# Editing a nanobody against an Fe-S oxidoreductase

The target was an Fe-S oxidoreductase, or possibly one domain of it: MLSMKVIYNNIIPFPGFKAINMFGVLFVRKGCTMRETDINHEMIHTAQMKEMGYVLYYVWYLVEWLIKLAMLRDCHKAYRAVSFEREAYTYEPNLIYLDLRNKYAWREYIVKSKILKK

The starting nanobody, numbered sequentially along its chain and not by an antibody scheme: QVQLQESGGGLVQAGGSLKLSCTASGLVSRLNSMGWFRQIARKKREFVASINLRDGGINYLDSVKGRFIISRDDAKNTLYLQMNSLKPEDTAVYYCAATRLTIDVYDPEGWIYWGQGTQVTVSS

A model of the two together, with the target as the first chain:
Amino acid sequence: MLSMKVIYNNIIPFPGFKAINMFGVLFVRKGCTMRETDINHEMIHTAQMKEMGYVLYYVWYLVEWLIKLAMLRDCHKAYRAVSFEREAYTYEPNLIYLDLRNKYAWREYIVKSKILKK
Amino acid sequence: QVQLQESGGGLVQAGGSLKLSCTASGLVSRLNSMGWFRQIARKKREFVASINLRDGGINYLDSVKGRFIISRDDAKNTLYLQMNSLKPEDTAVYYCAATRLTIDVYDPEGWIYWGQGTQVTVSS
């Protein structure tokens, strides 16, 4: 059974940001509230990291984000289009998703038919 | 979502005993730790005891160690705090708390779910 390690602190992430997931450990600024969907979202990312050996997750994330940035020309849209993020946002409200998740489920989110298909 | 309901508080003479109960309902299978906090005289909540539901690890506040015993009935999803050799300084509102996270148990931040509290008053 998976339990996410969370460290409340005043150092990272930078002010203005709520939390950062570093290799499956979540760093949260003191005073910030973590909702159940926020926790679930980050646990989905931890599952993605574990199955990819952590390093490959970050390499793939960066490469995919750069490709989506070139296609969409908007940093935030590129972020939301990254397959890892699309999976996480789709399933963050489903609190039992991680019990049912198939390994490498993020691969279903690499391609949107209109944008990438042609 | 987890709901916590405390019971068992009351008035007791110094040196006496009370047993607090906390029943958890909802998505309880996902909990990592449960514990007890207390709030004395409208000050910050103070850690009292915790139990890690995965490995059984138990922590106590130093001032209650040896007097208070935390335990759990898995079948009833109920957390207990047996309070022995009670002192007037133990007078407080006792709160049950729970979390899915792996956290610093002494810090109330990160304990996601909280009960309403039960009053414990120890008379001299």
């Amino acid at each position: 059974m998976l339990s996410m390690k969370v460290i409340y602190n005043n150092i990272i992430p930078f002010p203005g940001f709520k939390a950062i997931n570093m290799f499956g450990v979540l760093f949260v600024r003191k005073g910030c509230t973590m909702r159940e969907t926020d926790i679930n979202h980050e646990m989905i990312h931890t599952a993605q990291m574990k199955e990819m050996g952590y390093v490959l997750y970050y390499v793939w994330y960066l490469v995919e984000w750069l490709i989506k940035l070139a296609m969409l020309r908007d940093c935030h849209k590129a972020y939301r289009a990254v397959s890892f993020e699309r999976e996480a946002y789709t399933y963050e409200p489903n609190l039992i998703y991680l019990d049912l998740r198939n390994k490498y489920a993020w691969r279903e989110y690499i391609v949107k038919s209109k944008i990438l298909k042609k | 979502q987890v709901q916590l309901q405390e019971s068992g508080g009351g008035l007791v003479q110094a040196g006496g005993s009370l047993k607090l109960s906390c029943t958890a309902s909802g998505l309880v299978s996902r909990l990592n730790s449960m514990g007890w906090f207390r709030q004395i005289a409208r000050k910050k909540r103070e850690f009292v005891a915790s139990i890690n539901l995965r490995d059984g690890g138990i922590n106590y506040l130093d001032s209650v160690k040896g007097r208070f015993i935390i335990s759990r009935d898995d079948a009833k999803n109920t957390l207990y705090l047996q309070m022995n050799s009670l002192k007037p300084e133990d007078t407080a509102v006792y709160y049950c708390a729970a979390t899915r996270l792996t956290i610093d148990v002494y810090d109330p931040e990160g304990w996601i779910y909280w009960g309403q509290g039960t009053q414990v008053t120890v008379s001299s």

Every structure and every effect on binding described here came from computation, and none was measured at the bench.

1. The first mutant carried L101F, in the binder's CDR3 loop. Leu101 had rested against the target's Val6, on a strand, and Ile39, on a helix. The edit was predicted to diminish binding, and the starting design remained the baseline, the design on which further edits were built. The mutant could not be placed reliably on the target. Phenylalanine is hydrophobic like leucine, but its rigid ring may have been too large for the space between strand and helix.

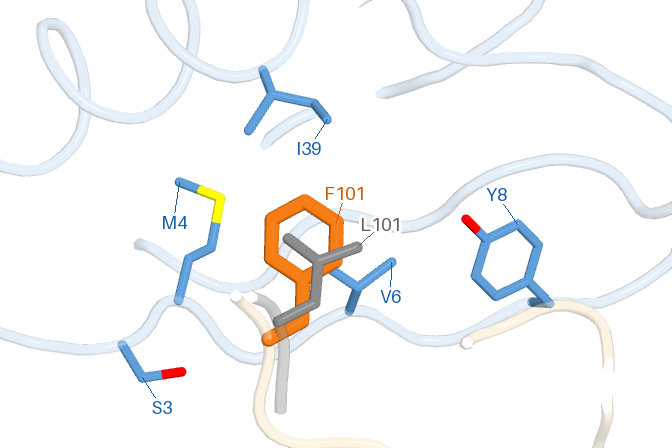
The L101F edit near target Val6, Tyr8 and Ile39, with the old side chain in gray, the new one in orange and the target's residues in blue. In every panel, a dashed line is a polar contact in that particular model; some don't hold up in repeat predictions, and the text doesn't count them.

2. R30I+N32Y changed two positions in CDR1. Arg30 had formed a salt bridge with target Asp99 and a hydrogen bond to the backbone of target Leu95, while Asn32 lay against target Ser3. Predicted affinity rose, and this mutant became the baseline. Ile30 now leaned on Leu95, and Tyr32 kept the contact with Ser3. Over in CDR3, the binder's Arg100 gave up a salt bridge with target Glu36, gaining hydrogen bonds to Asn40 and the Leu95 backbone and a contact with Met43. Removing Arg30 may have freed that spot for Arg100, though this mutant alone could not divide the credit between its edits.

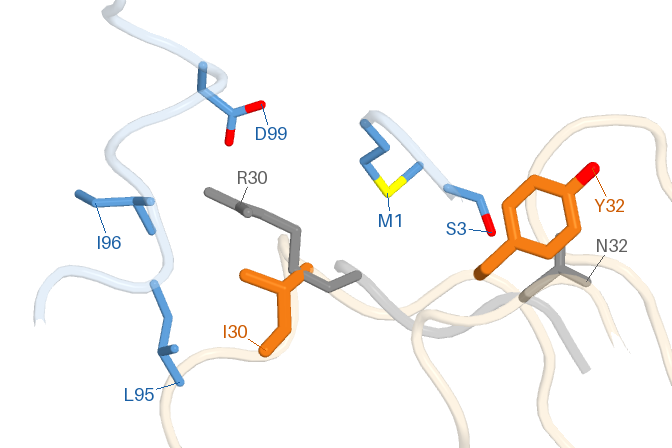
The R30I+N32Y edits, shown with target Ser3, Leu95, Ile96 and Asp99.

3. L101V shortened the CDR3 leucine that touched target Val6 and Ile39. The calculation favored the change, and it was carried forward into the baseline. Val101 held on to Val6 but no longer reached Ile39, so the gain did not come from added contact. A compact side chain may have let the loop settle more comfortably along the target's strand. Valine also branches close to the backbone, which suits an extended chain.

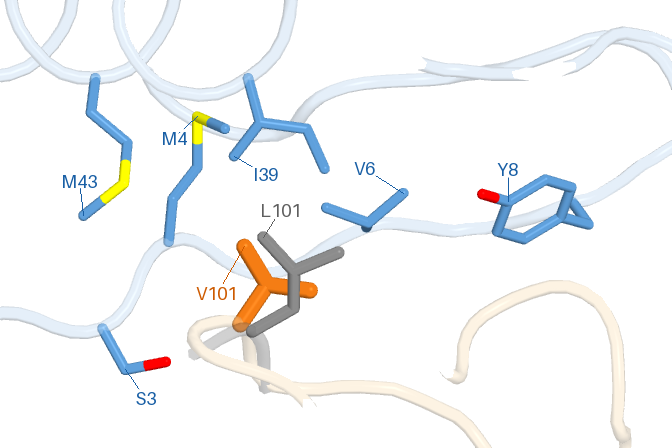
The L101V edit among target Met4, Val6, Tyr8 and Ile39.

4. I30F+Y113F paired a CDR1 edit with one in CDR3. Ile30 had been in contact with target Leu95, and Tyr113 had lain against target Glu36 and hydrogen-bonded to it. This mutant was predicted to bind far worse and was dropped. No trustworthy model of the complex emerged. Phenylalanine at 113 lacks the hydroxyl that lets tyrosine donate a hydrogen bond to a carboxylate, and a ring at 30 could have crowded the area around Leu95. Either edit, or both, might have been responsible.

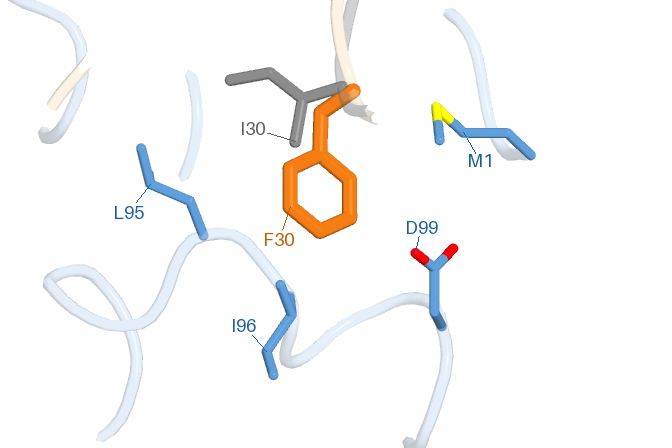
The I30F edit beside target Leu95, Ile96 and Asp99.

5. T102E put an acid into the stretch of CDR3 that ran along the target's N-terminal segment. Thr102 had made backbone-to-backbone hydrogen bonds with target Met4 and Val6, along with a backbone hydrogen bond to Ser3 and a contact with Lys5. The modelled interaction got stronger, and Glu102 joined the baseline. The pairing with Met4 and Val6 survived, as did the Lys5 contact. Binder positions 100 and 102 both lost their backbone bonds to Ser3, however, and binder Leu27 left target Ile96. A negative charge beside Lys5 is a plausible source of the gain, although no salt bridge appeared in the model.

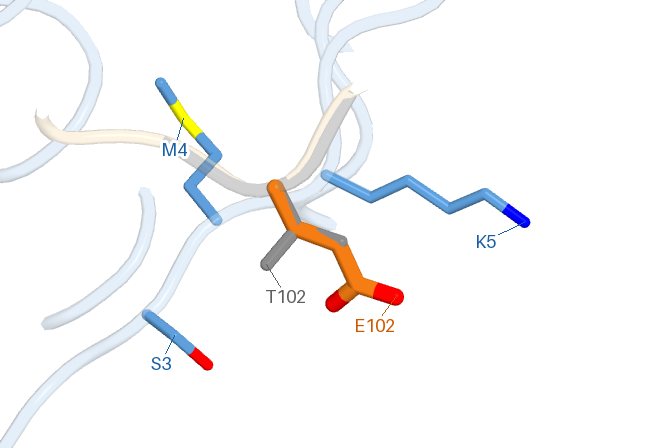
The T102E edit alongside target Ser3, Met4 and Lys5.

6. R100L replaced the CDR3 arginine that touched target Met43 and hydrogen-bonded to Asn40 and the backbone of Leu95. Predicted affinity fell, so the baseline kept Arg100. Leu100 sat against target Glu36 instead. Elsewhere, binder Leu27 regained target Ile96, and binder Glu109 lost its salt bridge with target Lys30. Leucine is shorter than arginine and has no side-chain hydrogen-bond donors, which probably left it unable to link the target's helix to the Leu95 loop.

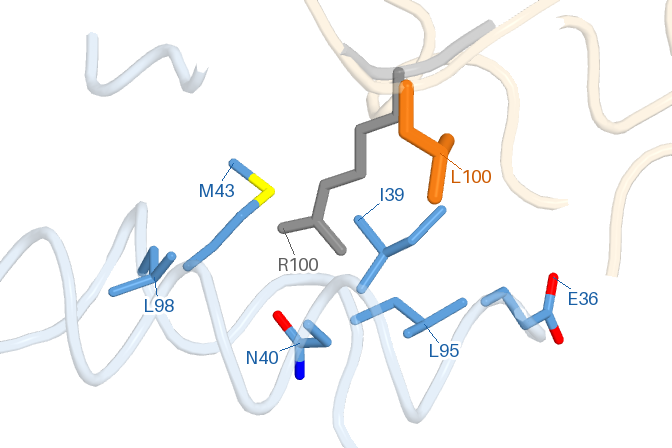
The R100L edit, with target Glu36, Asn40, Met43 and Leu95.

7. G110E+I112N altered two positions late in CDR3. Gly110 had only grazed target Tyr8, whereas Ile112 made a hydrophobic contact with target Ile39. The pair was strongly disfavored by the calculation, and neither edit was kept. The mutant's position on the target was too uncertain to read contacts from. Asparagine would be a poor partner for the nonpolar Ile39, and glutamate would add bulk and charge where there had been no side chain, but the two effects could not be separated.

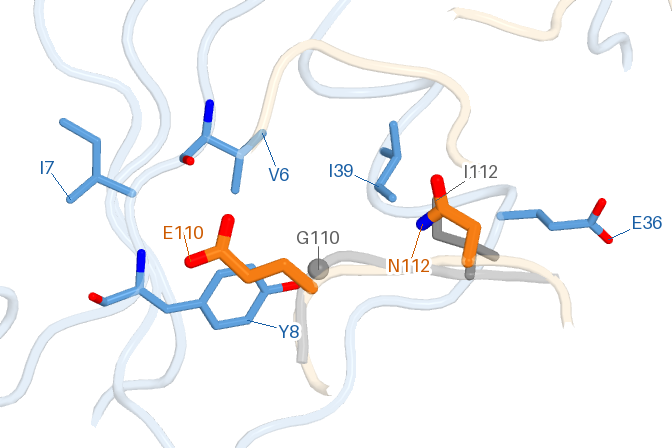
The G110E+I112N mutant laid onto the baseline's pose, near target Tyr8, Glu36 and Ile39.

8. In Y32H+G110L, the edits fell on CDR1's Tyr32, which lay against target Ser3, and on Gly110, at the fringe of target Tyr8. Together they were predicted to diminish binding sharply, and the baseline stood. His32 scarcely reached Ser3. Leu110 did make contact with Tyr8, and binder Glu109 gained a hydrogen bond to it, but the binder's Asp107 and Glu109 both lost their salt bridges to target Lys30. A side chain at 110 may have pushed this acidic part of the loop out of place, though a contribution from His32 could not be excluded.

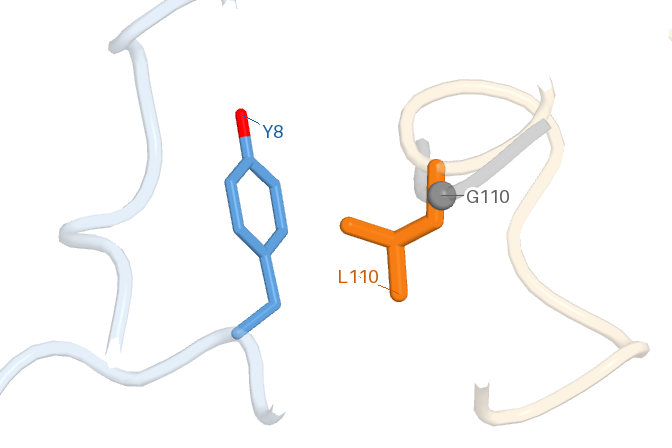
The G110L edit next to target Tyr8.

9. I112Y exchanged the CDR3 isoleucine resting on target Ile39 for a larger aromatic residue. Predicted affinity was essentially unchanged, and the baseline retained Ile112. Tyr112 lay against target Arg35 and Glu36 and hydrogen-bonded to the Glu36 backbone, while the salt bridge from binder Glu109 to target Lys30 disappeared. The new contacts seem to have roughly offset those given up, suggesting that this position could engage the target in more than one way.

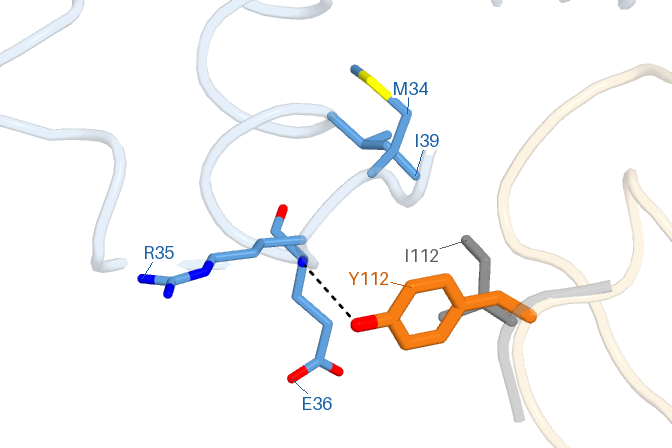
The I112Y edit, shown with target Arg35, Glu36 and Ile39.

10. I30R restored the original arginine in CDR1. In the current baseline, Ile30 only brushed target Leu95 and Ile96. The modelled interaction got much weaker, and isoleucine stayed. Arg30 recovered its salt bridge with target Asp99, and the binder's Leu27 and Val101 picked up target Ile96 and Met4, respectively. But binder Arg100 lost its hold on target Asn40 and Met43, and binder Gln1 came away from Leu95. This single edit supported the idea that two arginines competed for the same region. Ile30 was probably valuable less for what it touched than for leaving Arg100 undisturbed.

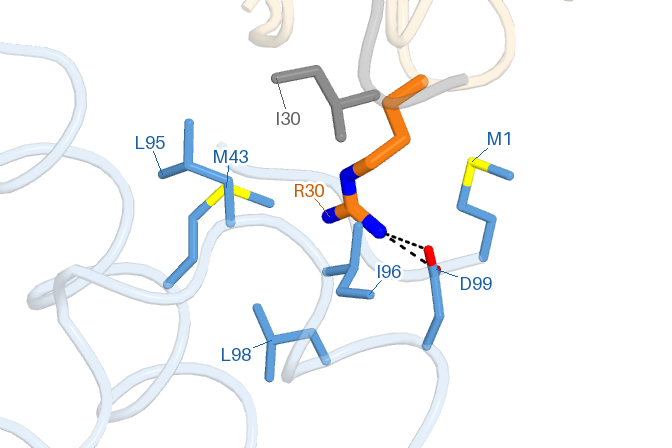
The I30R edit near target Met43, Leu95, Ile96 and Asp99.

11. G110W placed the largest side chain at the CDR3 glycine that just skimmed target Tyr8. Predicted affinity fell steeply, and the edit was discarded. Trp110 lay against target Tyr8 and Lys30, while binder Glu109 lost its close packing with both and binder Asp107 lost its salt bridge to Lys30. The ring appeared to gain its contacts at its neighbors' expense. Every mutant so far that replaced Gly110 had fared badly, and this one isolated the position. Glycine likely supplied the room or backbone flexibility that the loop needed.

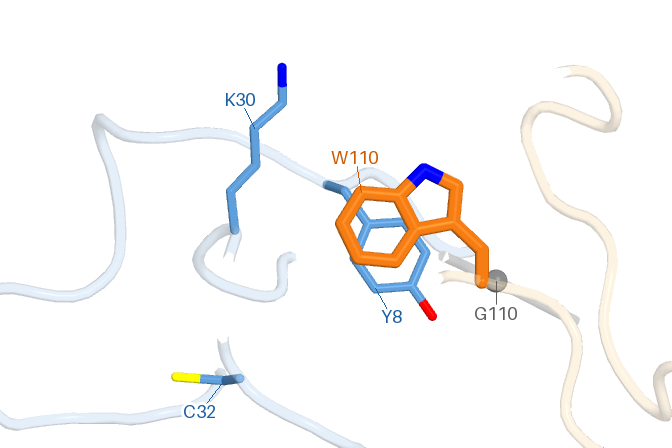
The G110W edit, with target Tyr8, Lys30 and Cys32.

12. R54V was an edit in CDR2, where Arg54 made only glancing contact with target Met1, Leu2 and Ser3. The mutant was predicted to bind worse, so Arg54 was retained. Val54 was left with a faint touch on Met1. Such light contacts did not explain the result well. The long arginine had hydrogen-bonded to the Leu2 backbone in the starting design, so its reach toward the target's N-terminus may still have mattered.

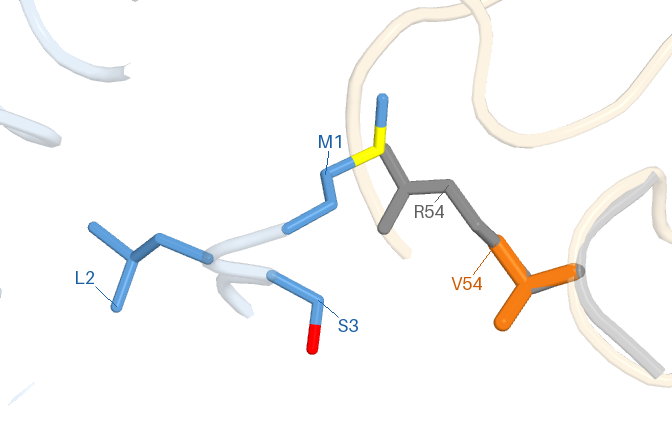
The R54V edit beside target Met1, Leu2 and Ser3.

13. V101I added one carbon to the CDR3 valine that sat against target Val6. The calculation disfavored it, leaving Val101 in the baseline. Ile101 touched target Ile39 as well as Val6, just as leucine had, and the bridge between binder Glu109 and target Lys30 was lost. Isoleucine shares valine's branching near the backbone, so size looked like the better explanation for this position. Valine, the smallest residue tried here, had come out ahead, and leucine, isoleucine and phenylalanine may all have wedged the loop slightly out of position.

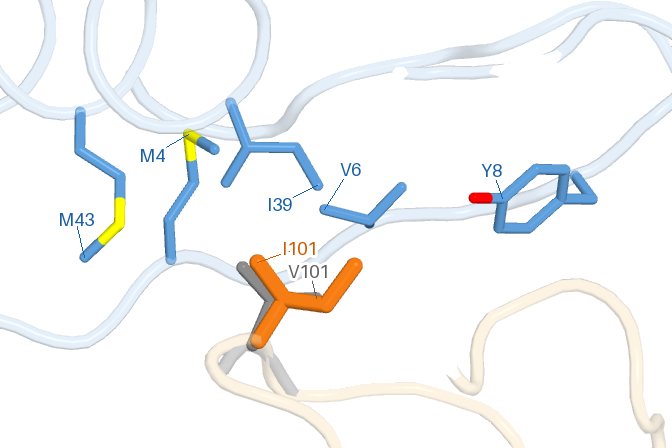
The V101I edit among target Val6, Tyr8 and Ile39.

14. E109M removed a charge from CDR3. Glu109 had nestled against target Tyr8 and Lys30, forming a salt bridge with the lysine and a hydrogen bond to the backbone of Gly31. The edit was predicted to diminish binding greatly and was not adopted. The calculation found no dependable arrangement for the complex. Methionine has similar length and flexibility, but it cannot pair with a positive charge and accepts hydrogen bonds poorly. The carboxylate was therefore the likely missing piece.

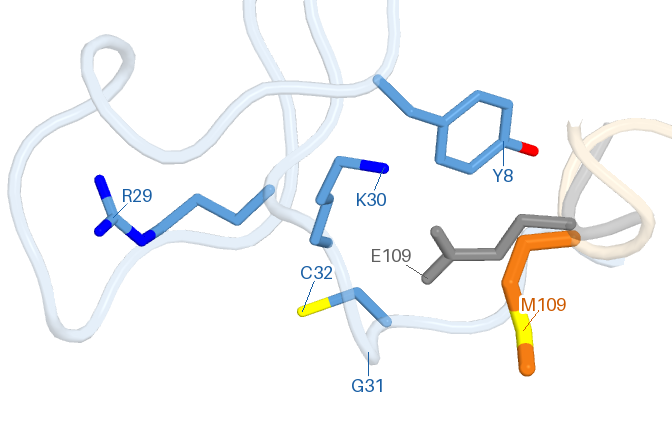
The E109M mutant laid onto the baseline's pose, with target Tyr8, Lys30 and Gly31.

15. R100H+E109D shortened two CDR3 side chains. Arg100 had engaged target Asn40, Met43 and Leu95, and Glu109 had engaged target Tyr8, Lys30 and Gly31. This mutant was predicted to bind much worse, and the baseline was unchanged. His100 rested on target Glu36 and Ile39, away from arginine's partners. Asp109 touched Tyr8 and made a backbone hydrogen bond to it, but no longer reached Lys30 or Gly31 despite keeping its charge. Lost reach was a plausible problem at both sites, though the share of each was unknown.

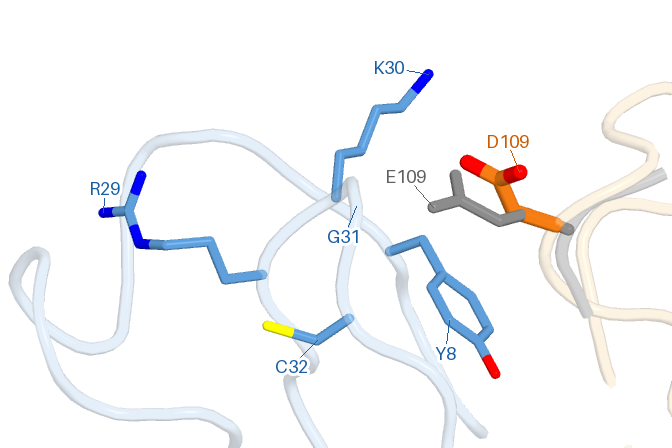
The E109D edit near target Tyr8, Lys30 and Gly31.

16. E109W substituted a broad aromatic ring for the glutamate that touched target Tyr8 and bonded to Lys30 and Gly31. The modelled interaction became far weaker, and Glu109 was kept. Trp109 contacted all of the same target residues, yet it formed neither the salt bridge nor the hydrogen bond. Covering that surface was apparently not enough. Taken with the methionine and aspartate mutants, this suggested that the site called for a carboxylate on a side chain of glutamate's length.

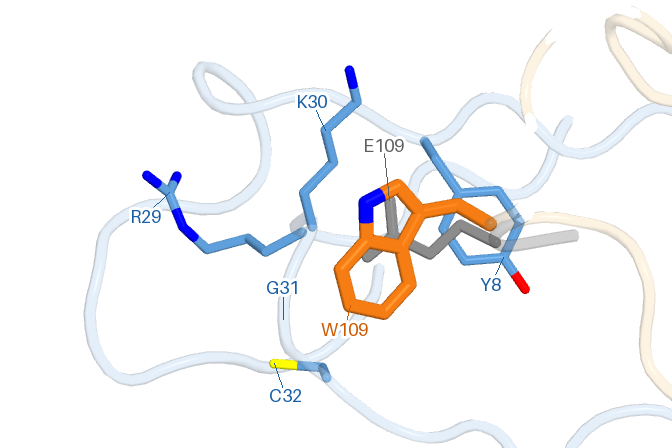
The E109W edit, shown with target Tyr8, Lys30 and Gly31.

17. R100Y put a tyrosine in place of the arginine spanning target Asn40, Met43 and the Leu95 backbone. Predicted affinity fell a long way, and the baseline held. Tyr100 lay along the target's helix at Glu36, Ile39 and Met43 and hydrogen-bonded to the Glu36 backbone. Binder Leu27 gained target Ile96, while binder Glu109 lost its salt bridge with target Lys30. Like leucine and histidine before it, tyrosine missed Asn40 and Leu95. Arginine's long, flexible chain and polar tip seemed best able to reach both.

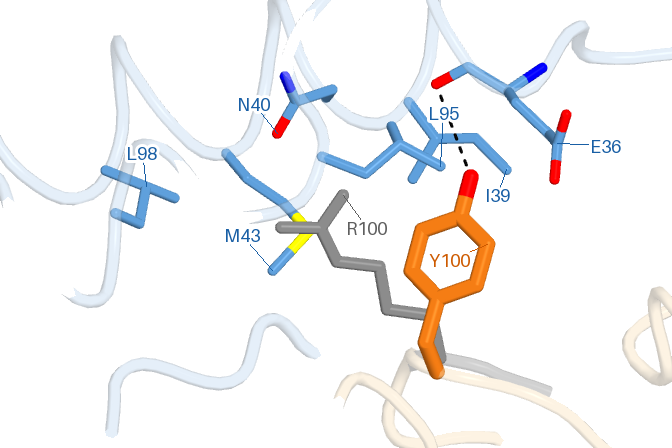
The R100Y edit among target Glu36, Ile39, Asn40, Met43 and Leu95.

18. Y32Q replaced the CDR1 tyrosine that lay against target Ser3. The mutant was predicted to bind about as well as the baseline, which kept Tyr32. Gln32 formed a hydrogen bond with Ser3, apparently an even trade for the ring's contact. An aromatic residue thus seemed unnecessary here. Together with the large predicted loss on restoring Arg30, this pointed to R30I as the likelier source of the gain from R30I+N32Y.

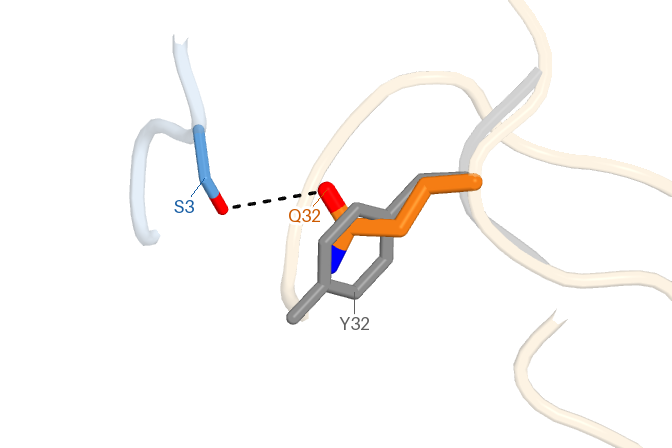
The Y32Q edit next to target Ser3.

The best design overall carried R30I+N32Y+L101V+T102E. It was predicted to bind far better than the starting nanobody, and its interface was modelled with confidence.

Its sequence was: QVQLQESGGGLVQAGGSLKLSCTASGLVSILYSMGWFRQIARKKREFVASINLRDGGINYLDSVKGRFIISRDDAKNTLYLQMNSLKPEDTAVYYCAATRVEIDVYDPEGWIYWGQGTQVTVSS

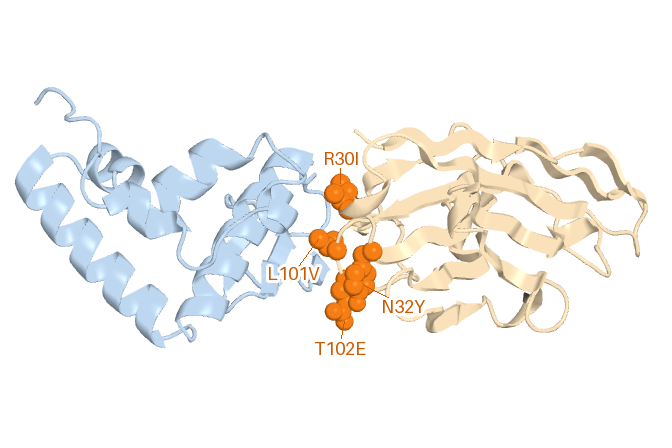
The whole final complex, with the target in pale blue, the binder in pale orange and the side chains that differ from the start as orange spheres.

The predictions favored a binder that did most of its work through CDR3. Arginine at 100 linked target Asn40 and Met43 to the Leu95 backbone. A small hydrophobic valine at 101 met target Val6, and glutamate at 102 lay beside target Lys5 while its backbone paired with Met4 and Val6. Asp107 and Glu109 engaged target Lys30, with Glu109 also reaching Tyr8 and Gly31, and glycine was preferred next door at 110.

Around that core, the calculation favored isoleucine over arginine at binder position 30, and arginine over valine at 54. It accepted tyrosine or glutamine at 32, and isoleucine or tyrosine at 112. Tyr113 hydrogen-bonded to target Glu36, though it was never changed on its own. The edits to avoid, by these predictions, were enlarging Val101, adding a side chain at 110, replacing Arg100 or Glu109, and putting a second arginine near target Leu95, even one that made a salt bridge of its own.